Designing a minibinder against bacterial aspartate 1-decarboxylase

Target sequence: MMEIMLKAKIHMATVTEKEIEYEGSIGIDEELLELSGIKINEMVLISDVNNGNRFITYVIPEPRGSRKISLNGAAARLVEKGDKIIIMAFGLYSKDEYKSPKILIMNSDNTVKEIR

Starting binder sequence: SEEEEEKEETKEPIKKFAKMIFRILAQESKEEAQNAKENLEEDLEAAKDIEEAKLVFEAFKEAIAEVAAELQ

Modelled complex:
Amino acid sequence: MMEIMLKAKIHMATVTEKEIEYEGSIGIDEELLELSGIKINEMVLISDVNNGNRFITYVIPEPRGSRKISLNGAAARLVEKGDKIIIMAFGLYSKDEYKSPKILIMNSDNTVKEIR
Amino acid sequence: SEEEEEKEETKEPIKKFAKMIFRILAQESKEEAQNAKENLEEDLEAAKDIEEAKLVFEAFKEAIAEVAAELQ
């Protein structure tokens, strides 16, 4: 039997940049992508803690170690710089495949505080 | 039949997840959310096994990301 489960979550990341001219996407520091297992082009659900907006976008990379979290295109209108967001990816798993999600708990400077 | 029940039980988690996605998408466009729902239902009905259902799920995620990028 297959289930949709949380694959990964980046919790309380801080929005560092907004770029309206780009296609709707979220730019994420490649180091965070590696640590979370979230892939380039993957669909993610974003919850903005500061304003309650929830929206869907896809992932593009930001330079490794940049600590950048950018919201691009139309998504840029749903957040403000400095907002805290929750980034969630989901997968389809069999019971035997799934163990636990990879969760990054973030500091305000977009360094990782804890990996769960 | 057992085979039909197995296929339906495989598809049900995808439909449940998609309901959440459609609710979010409908905040921007009810029409696009309905179109995405109909497309998913067609693709799931055509899927013949678990591997095809997995491919449908991945394609669904890709399609939703594209629509959302256009809508905000």

Every structure and binding outcome here comes from computation rather than experiment.

1. Replacing the binder's Ile50 with Val and Ala69 with Arg gives a predicted loss against the starting design, our first reference. In that reference, both sit on helix 3, Ile50 against the target's Met2 and Ala69 against its Tyr58. Val shortens a hydrophobic side chain, while Arg puts a long, charged one beside an aromatic ring. The new complex cannot be modelled reliably, and either replacement could be responsible.

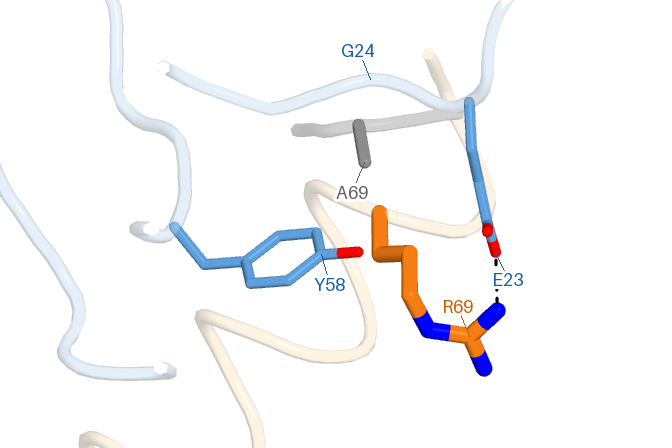
Ala69 to Arg near the target's Glu23, Gly24 and Tyr58, with the old side chain gray, the new one orange and target residues blue. Here and below, any dashes link polar atoms that lie close in one sampled model; the discussion ignores those that don't recur across predictions.

2. With Gln72 to Asn, predicted affinity falls. The binder's last residue originally rests against the target's Ala74. Asn keeps the amide but is a methylene shorter, so reach may matter here, although the modelled pose is too uncertain to confirm that.

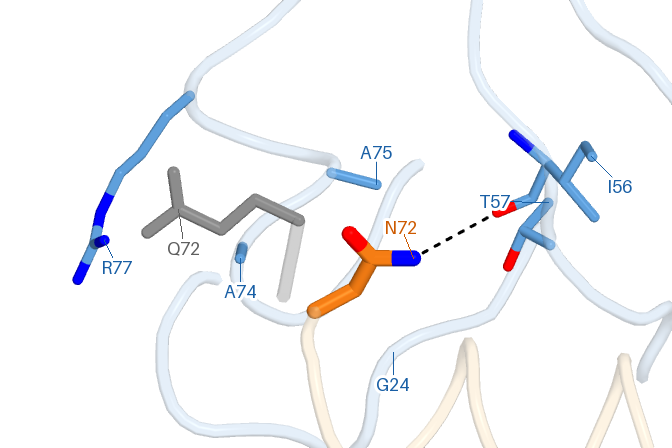
Gln72 to Asn, with target residues including Gly24, Ala74, Ala75 and Arg77.

3. Lys54 to Arg together with Leu71 to Phe makes a poorer predicted binder. In the reference, Lys54 lies against the target's Met2 and Leu92 and forms a salt bridge with its Glu97, while Leu71 only grazes its Ala74. Arg preserves the charge, but both replacements add bulk that may be hard to accommodate. No dependable pose emerges to tell their effects apart.

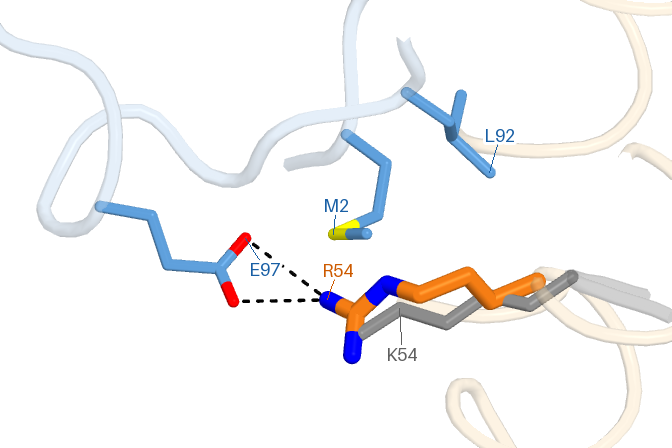
Lys54 to Arg beside the target's Met2, Leu92 and Glu97.

4. For Lys61 to Asn, the predicted effect is strongly negative. This helix 3 lysine does two jobs, lying along the target's Met43 and hydrogen bonding to the backbone of its Phe90. Lysine suits that arrangement because it has a long hydrocarbon stem and a polar tip. Asn is probably too short to do both, though that is an inference, since the new binder has no trustworthy placement.

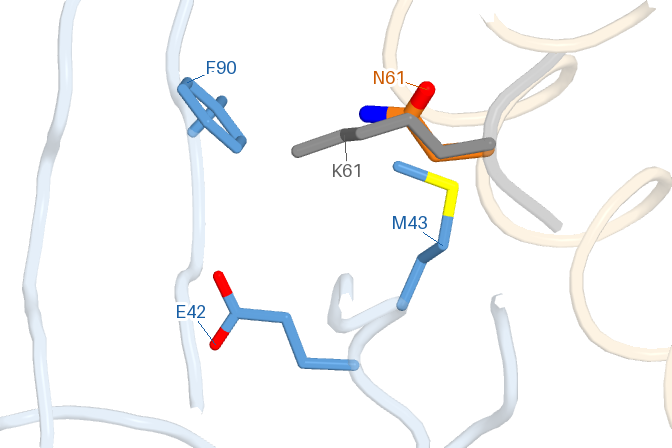
Lys61 to Asn near the target's Glu42, Met43 and Phe90.

5. Pro13 to Ala brings a large predicted gain. Pro13, in helix 1, sits against the target's Met2 and Glu3, whereas Ala only brushes Met2 and Ile4. The binder's Ala65 also loses touch with the target's Tyr58, so the contacts do not explain the improvement. A plausible reason is the helix itself: proline lacks the amide hydrogen needed for helical hydrogen bonding, while alanine is an excellent helix former. Ala13 is carried forward, and this design becomes the reference.

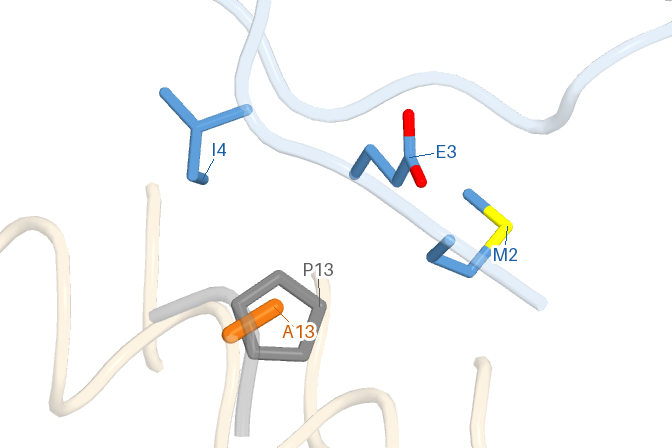
Pro13 to Ala next to the target's Met2, Glu3 and Ile4.

6. The design with Lys54 to Gln and Ala65 to Leu is expected to be a much weaker binder. In the current reference, Lys54 contacts the target's Met2 and Leu92, and Ala65 its Met43. Gln removes a charge and shortens the side chain, while Leu may crowd a spot where a methyl group already reaches the target. The modelled complex is too doubtful to decide between these explanations.

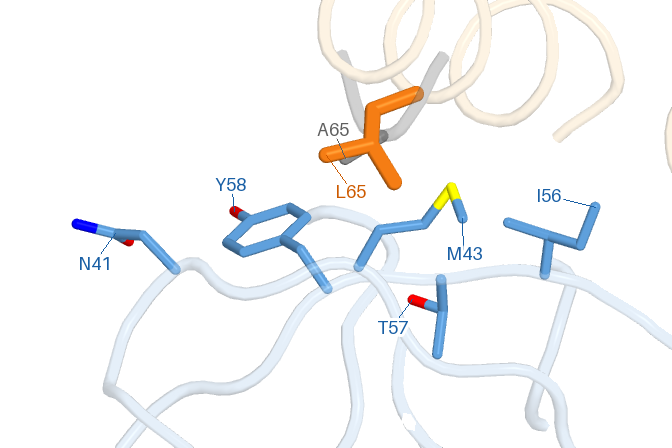
Ala65 to Leu, with target residues including Met43, Ile56 and Tyr58.

7. Changing Phe17 to Tyr has a negative predicted effect. Both rings reach from helix 1 to the target's Ile4, Met43 and Phe90, and the binder's Ile24 even picks up the target's Leu45, so lost contacts are not the explanation. More likely, the added hydroxyl is costly to bury among these nonpolar side chains.

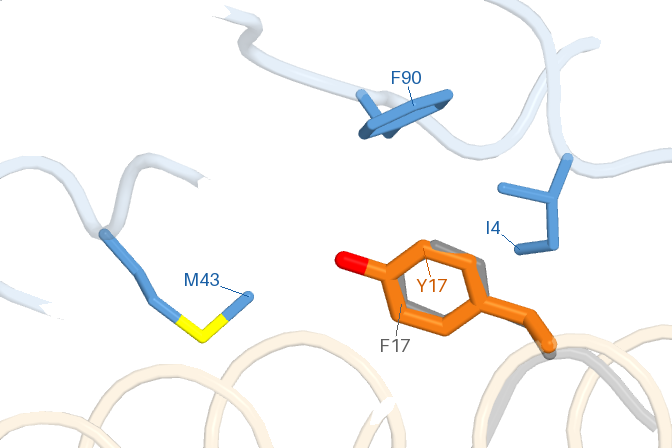
Phe17 to Tyr among the target's Ile4, Met43 and Phe90.

8. Predicted affinity falls sharply with Ile14 to Arg. Ile14 touches the target's Leu92, but Arg instead contacts its Glu3 and Met5, making a salt bridge with Glu3. The rest of helix 1 shifts too. The binder's Thr10, Phe17 and Ile21 let go of the target's Met2, Met43 and Ile56 respectively, while Phe17 finds Leu6, Ile21 finds Phe90 and Ile24 finds Leu45. The new salt bridge apparently cannot pay for this rearranged hydrophobic packing.

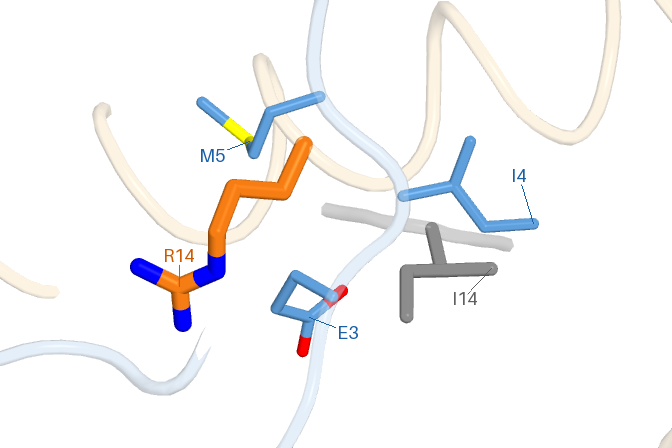
Ile14 to Arg near the target's Glu3, Ile4 and Met5, with the old binder overlaid on the new pose.

9. Ile24 to Asp plus Glu28 to Asp produces a large predicted loss. Ile24 of helix 1 covers the target's strand at Arg54, Phe55 and Ile56, whereas Glu28 only skims its Leu78. Putting a short carboxylate in place of a well-packed hydrophobic group is the likelier problem, even with an arginine nearby. However, neither replacement is tested alone, and the resulting pose is unreliable.

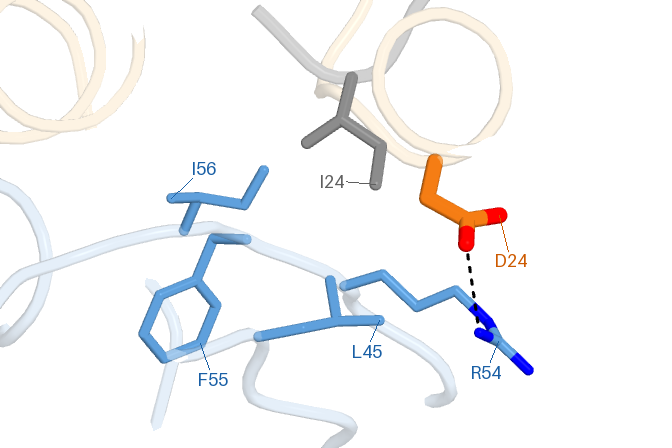
Ile24 to Asp by the target's Leu45, Arg54, Phe55 and Ile56.

10. Combining Ile21 to Met with Ala53 to Leu gives a better predicted binder. Ile21 contacts the target's Ile56, and the longer, more flexible Met reaches its Met43 as well. Position 53 on helix 3 goes from no steady contact to a light touch on the target's Leu92. Elsewhere, the binder's Ile24 gains the target's Leu45 and Ala69 gains Gly24, while Lys54 loses Leu92. Fuller hydrophobic coverage is a reasonable explanation, though the credit belongs to the pair. Both replacements join Ala13 in the new reference.

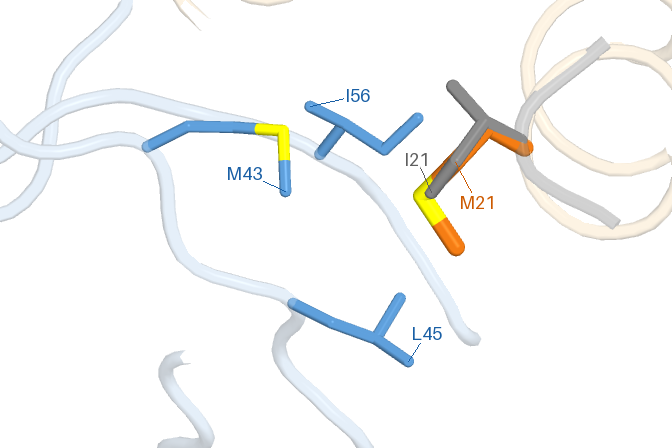
Ile21 to Met beside the target's Met43, Leu45 and Ile56.

11. With Glu6 to Met and Ile14 to Thr, the predicted effect is strongly negative. Glu6 of helix 1 lies against the target's Met1 and hydrogen bonds to its backbone. The Met side chain loses that bond and moves to the target's Met2. Ile14 now only lightly touches the target's Ile4 and Leu92, and the smaller, more polar Thr retains just the Ile4 contact. The binder's Lys54 regains its salt bridge to the target's Glu97, and Gln72 swaps packing against Ala74 for a hydrogen bond between their backbones. These additions do not appear to compensate.

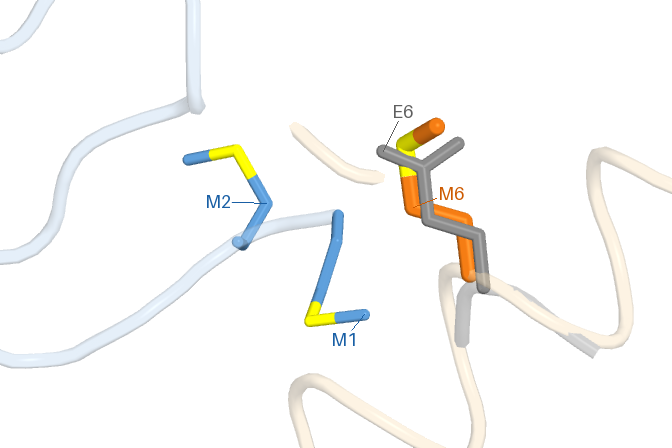
Glu6 to Met near the target's Met1 and Met2.

12. Phe57 to Leu with Lys61 to Phe is expected to be a far weaker binder. On helix 3, Phe57 spans the target's Ile4, Gly91 and Leu92, and the smaller Leu no longer reaches Gly91. Phe61 lies against the target's Met43 and Phe90 but cannot make lysine's hydrogen bond to the Phe90 backbone. The binder's Ile24 also loses the target's Arg54, although Thr10 gains a hydrogen bond to the Met2 backbone and Ile14 packs more firmly against Ile4. The result fits design 4 in suggesting that position 61 needs both length and a polar tip, but Leu57 may contribute too.

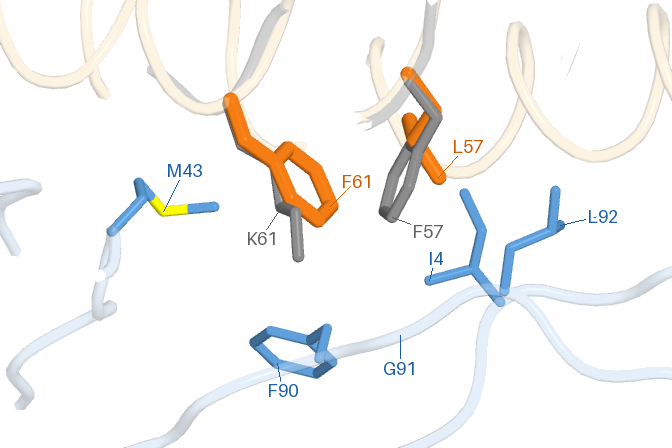
Phe57 to Leu and Lys61 to Phe, with the target's Ile4, Met43, Phe90, Gly91 and Leu92.

13. Glu6 to Leu and Ala69 to Leu together give a predicted loss. Leu6 touches the target's Met1 and Met2 but gives up the backbone hydrogen bond. Leu69 adds the target's Glu23 to alanine's contacts with Gly24 and Tyr58. The binder's Lys54 pairs with the target's Glu97 and Phe57 reaches Phe90, while Glu9 loses Met1 and Gln72 loses Ala74. Extra nonpolar contact may be a poor trade for these interactions at the two ends of the binder.

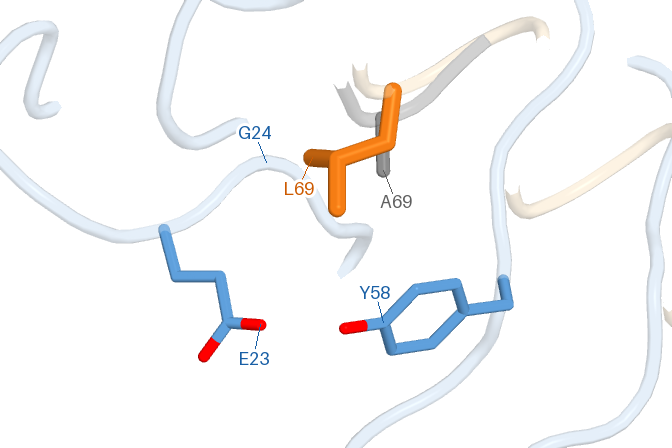
Ala69 to Leu next to the target's Glu23, Gly24 and Tyr58.

14. Replacing Phe17 with Ile makes a much poorer predicted binder. Ile keeps the contact with the target's Ile4 but loses its Met43 and Phe90. Taken with design 7, this suggests that the site needs both the reach of an aromatic ring and a wholly nonpolar side chain. Tyr offers only the first, and Ile only the second.

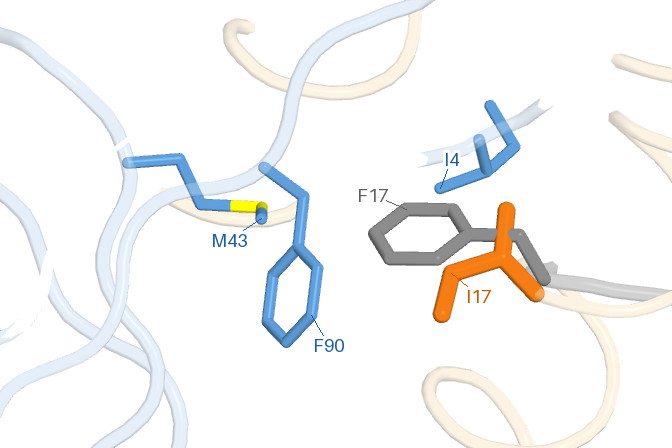
Phe17 to Ile, with the target's Ile4, Met43 and Phe90.

15. Predicted affinity falls with Glu9 to Ala and Ala65 to Pro. Position 9 keeps its contact with the target's Met1, and Pro65 adds the target's Thr57 and Tyr58 to Met43. However, the binder's Ile24, Ala68 and Ala69 lose the target's Leu45, Ile56 and Tyr58 respectively. Proline may distort the end of helix 3, though the loss of the Glu9 charge could also matter.

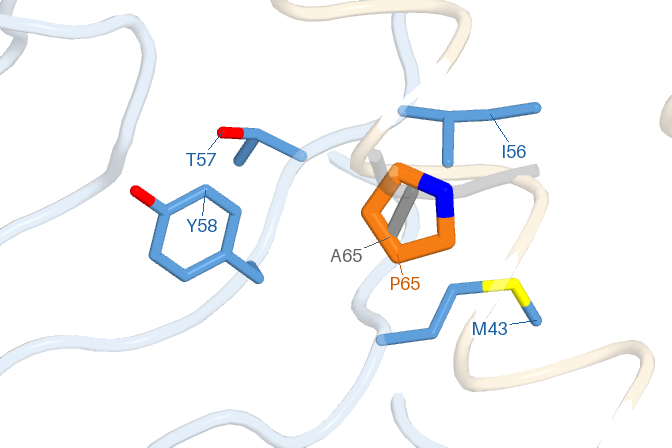
Ala65 to Pro near the target's Met43, Ile56, Thr57 and Tyr58.

16. Glu2 to Lys leaves predicted affinity essentially unchanged. Neither side chain at this spot near the start of helix 1 makes steady contact with the target, which probably explains why reversing the charge matters so little. The reference keeps Glu2.

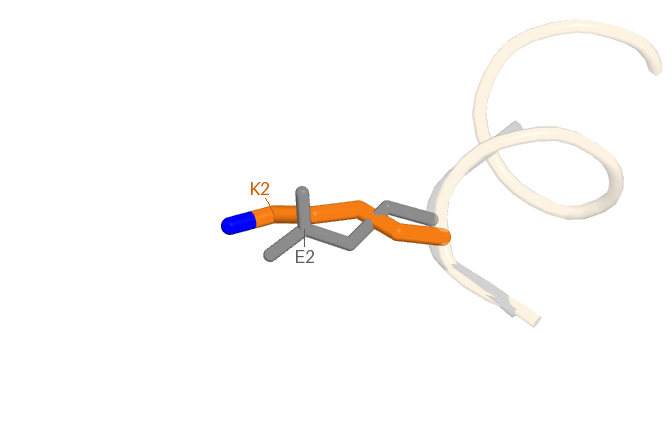
Glu2 to Lys, with no target residue close enough to draw.

17. For Phe57 to Leu with Ala65 to Ile, the result is a large predicted loss. Leu57 again holds the target's Ile4 and Leu92 but misses Gly91. Ile65 adds the target's Tyr58 to Met43, yet the binder's Ala68 loses Ile56, and Ala69 loses Gly24 and Tyr58. As with proline, a larger residue at 65 seems to push the end of the helix away, although its effect cannot be separated from that of Leu57.

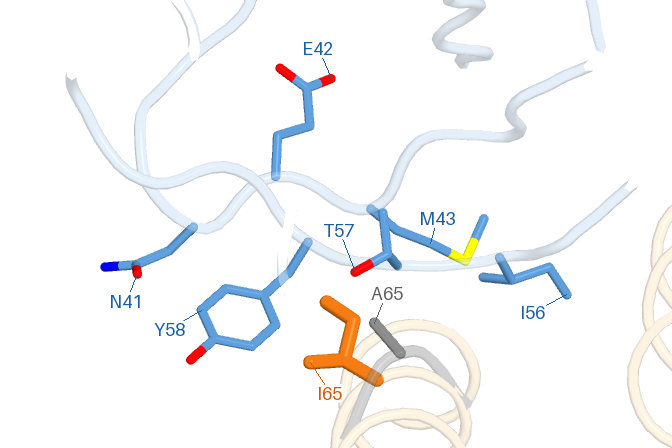
Ala65 to Ile, with target residues including Met43, Ile56 and Tyr58.

The best design overall is design 10, carrying Pro13 to Ala, Ile21 to Met and Ala53 to Leu. It has a confidently modelled interface and is expected to be a much stronger binder than the start.

Final binder sequence: SEEEEEKEETKEAIKKFAKMMFRILAQESKEEAQNAKENLEEDLEAAKDIEELKLVFEAFKEAIAEVAAELQ

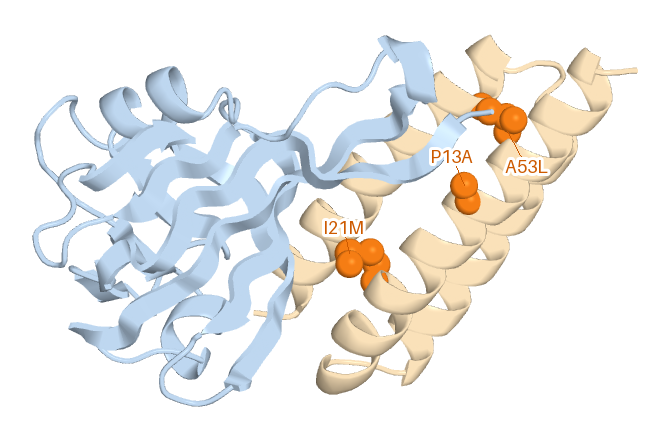
The whole final complex, with the target pale blue, the binder pale orange and side chains that differ from the start shown as orange spheres.

For this target, the predictions favor a binder whose helices 1 and 3 cover the largely hydrophobic strand surface around the target's Ile4, Met43, Ile56, Phe90 and Leu92. On helix 1, that means Phe at 17 rather than Tyr or Ile, Ala rather than Pro at 13, and nonpolar residues at 14, 21 and 24, with Met21 favored in combination with Leu53. On helix 3, it means a long hydrogen bond donor, Lys61, reaching the target's Phe90 backbone, and probably an aromatic ring at 57.

At the edges, the predictions favor Gln72 over the shorter Asn. On the weaker evidence of paired replacements, they also favor keeping Glu6 by the target's Met1, Ile50 and Lys54 by its Met2, and small alanines at 65 and 69. They argue against putting polar or charged groups into the hydrophobic patch, placing proline within the contacting helices, and adding bulk where helix 3 already lies close to the target.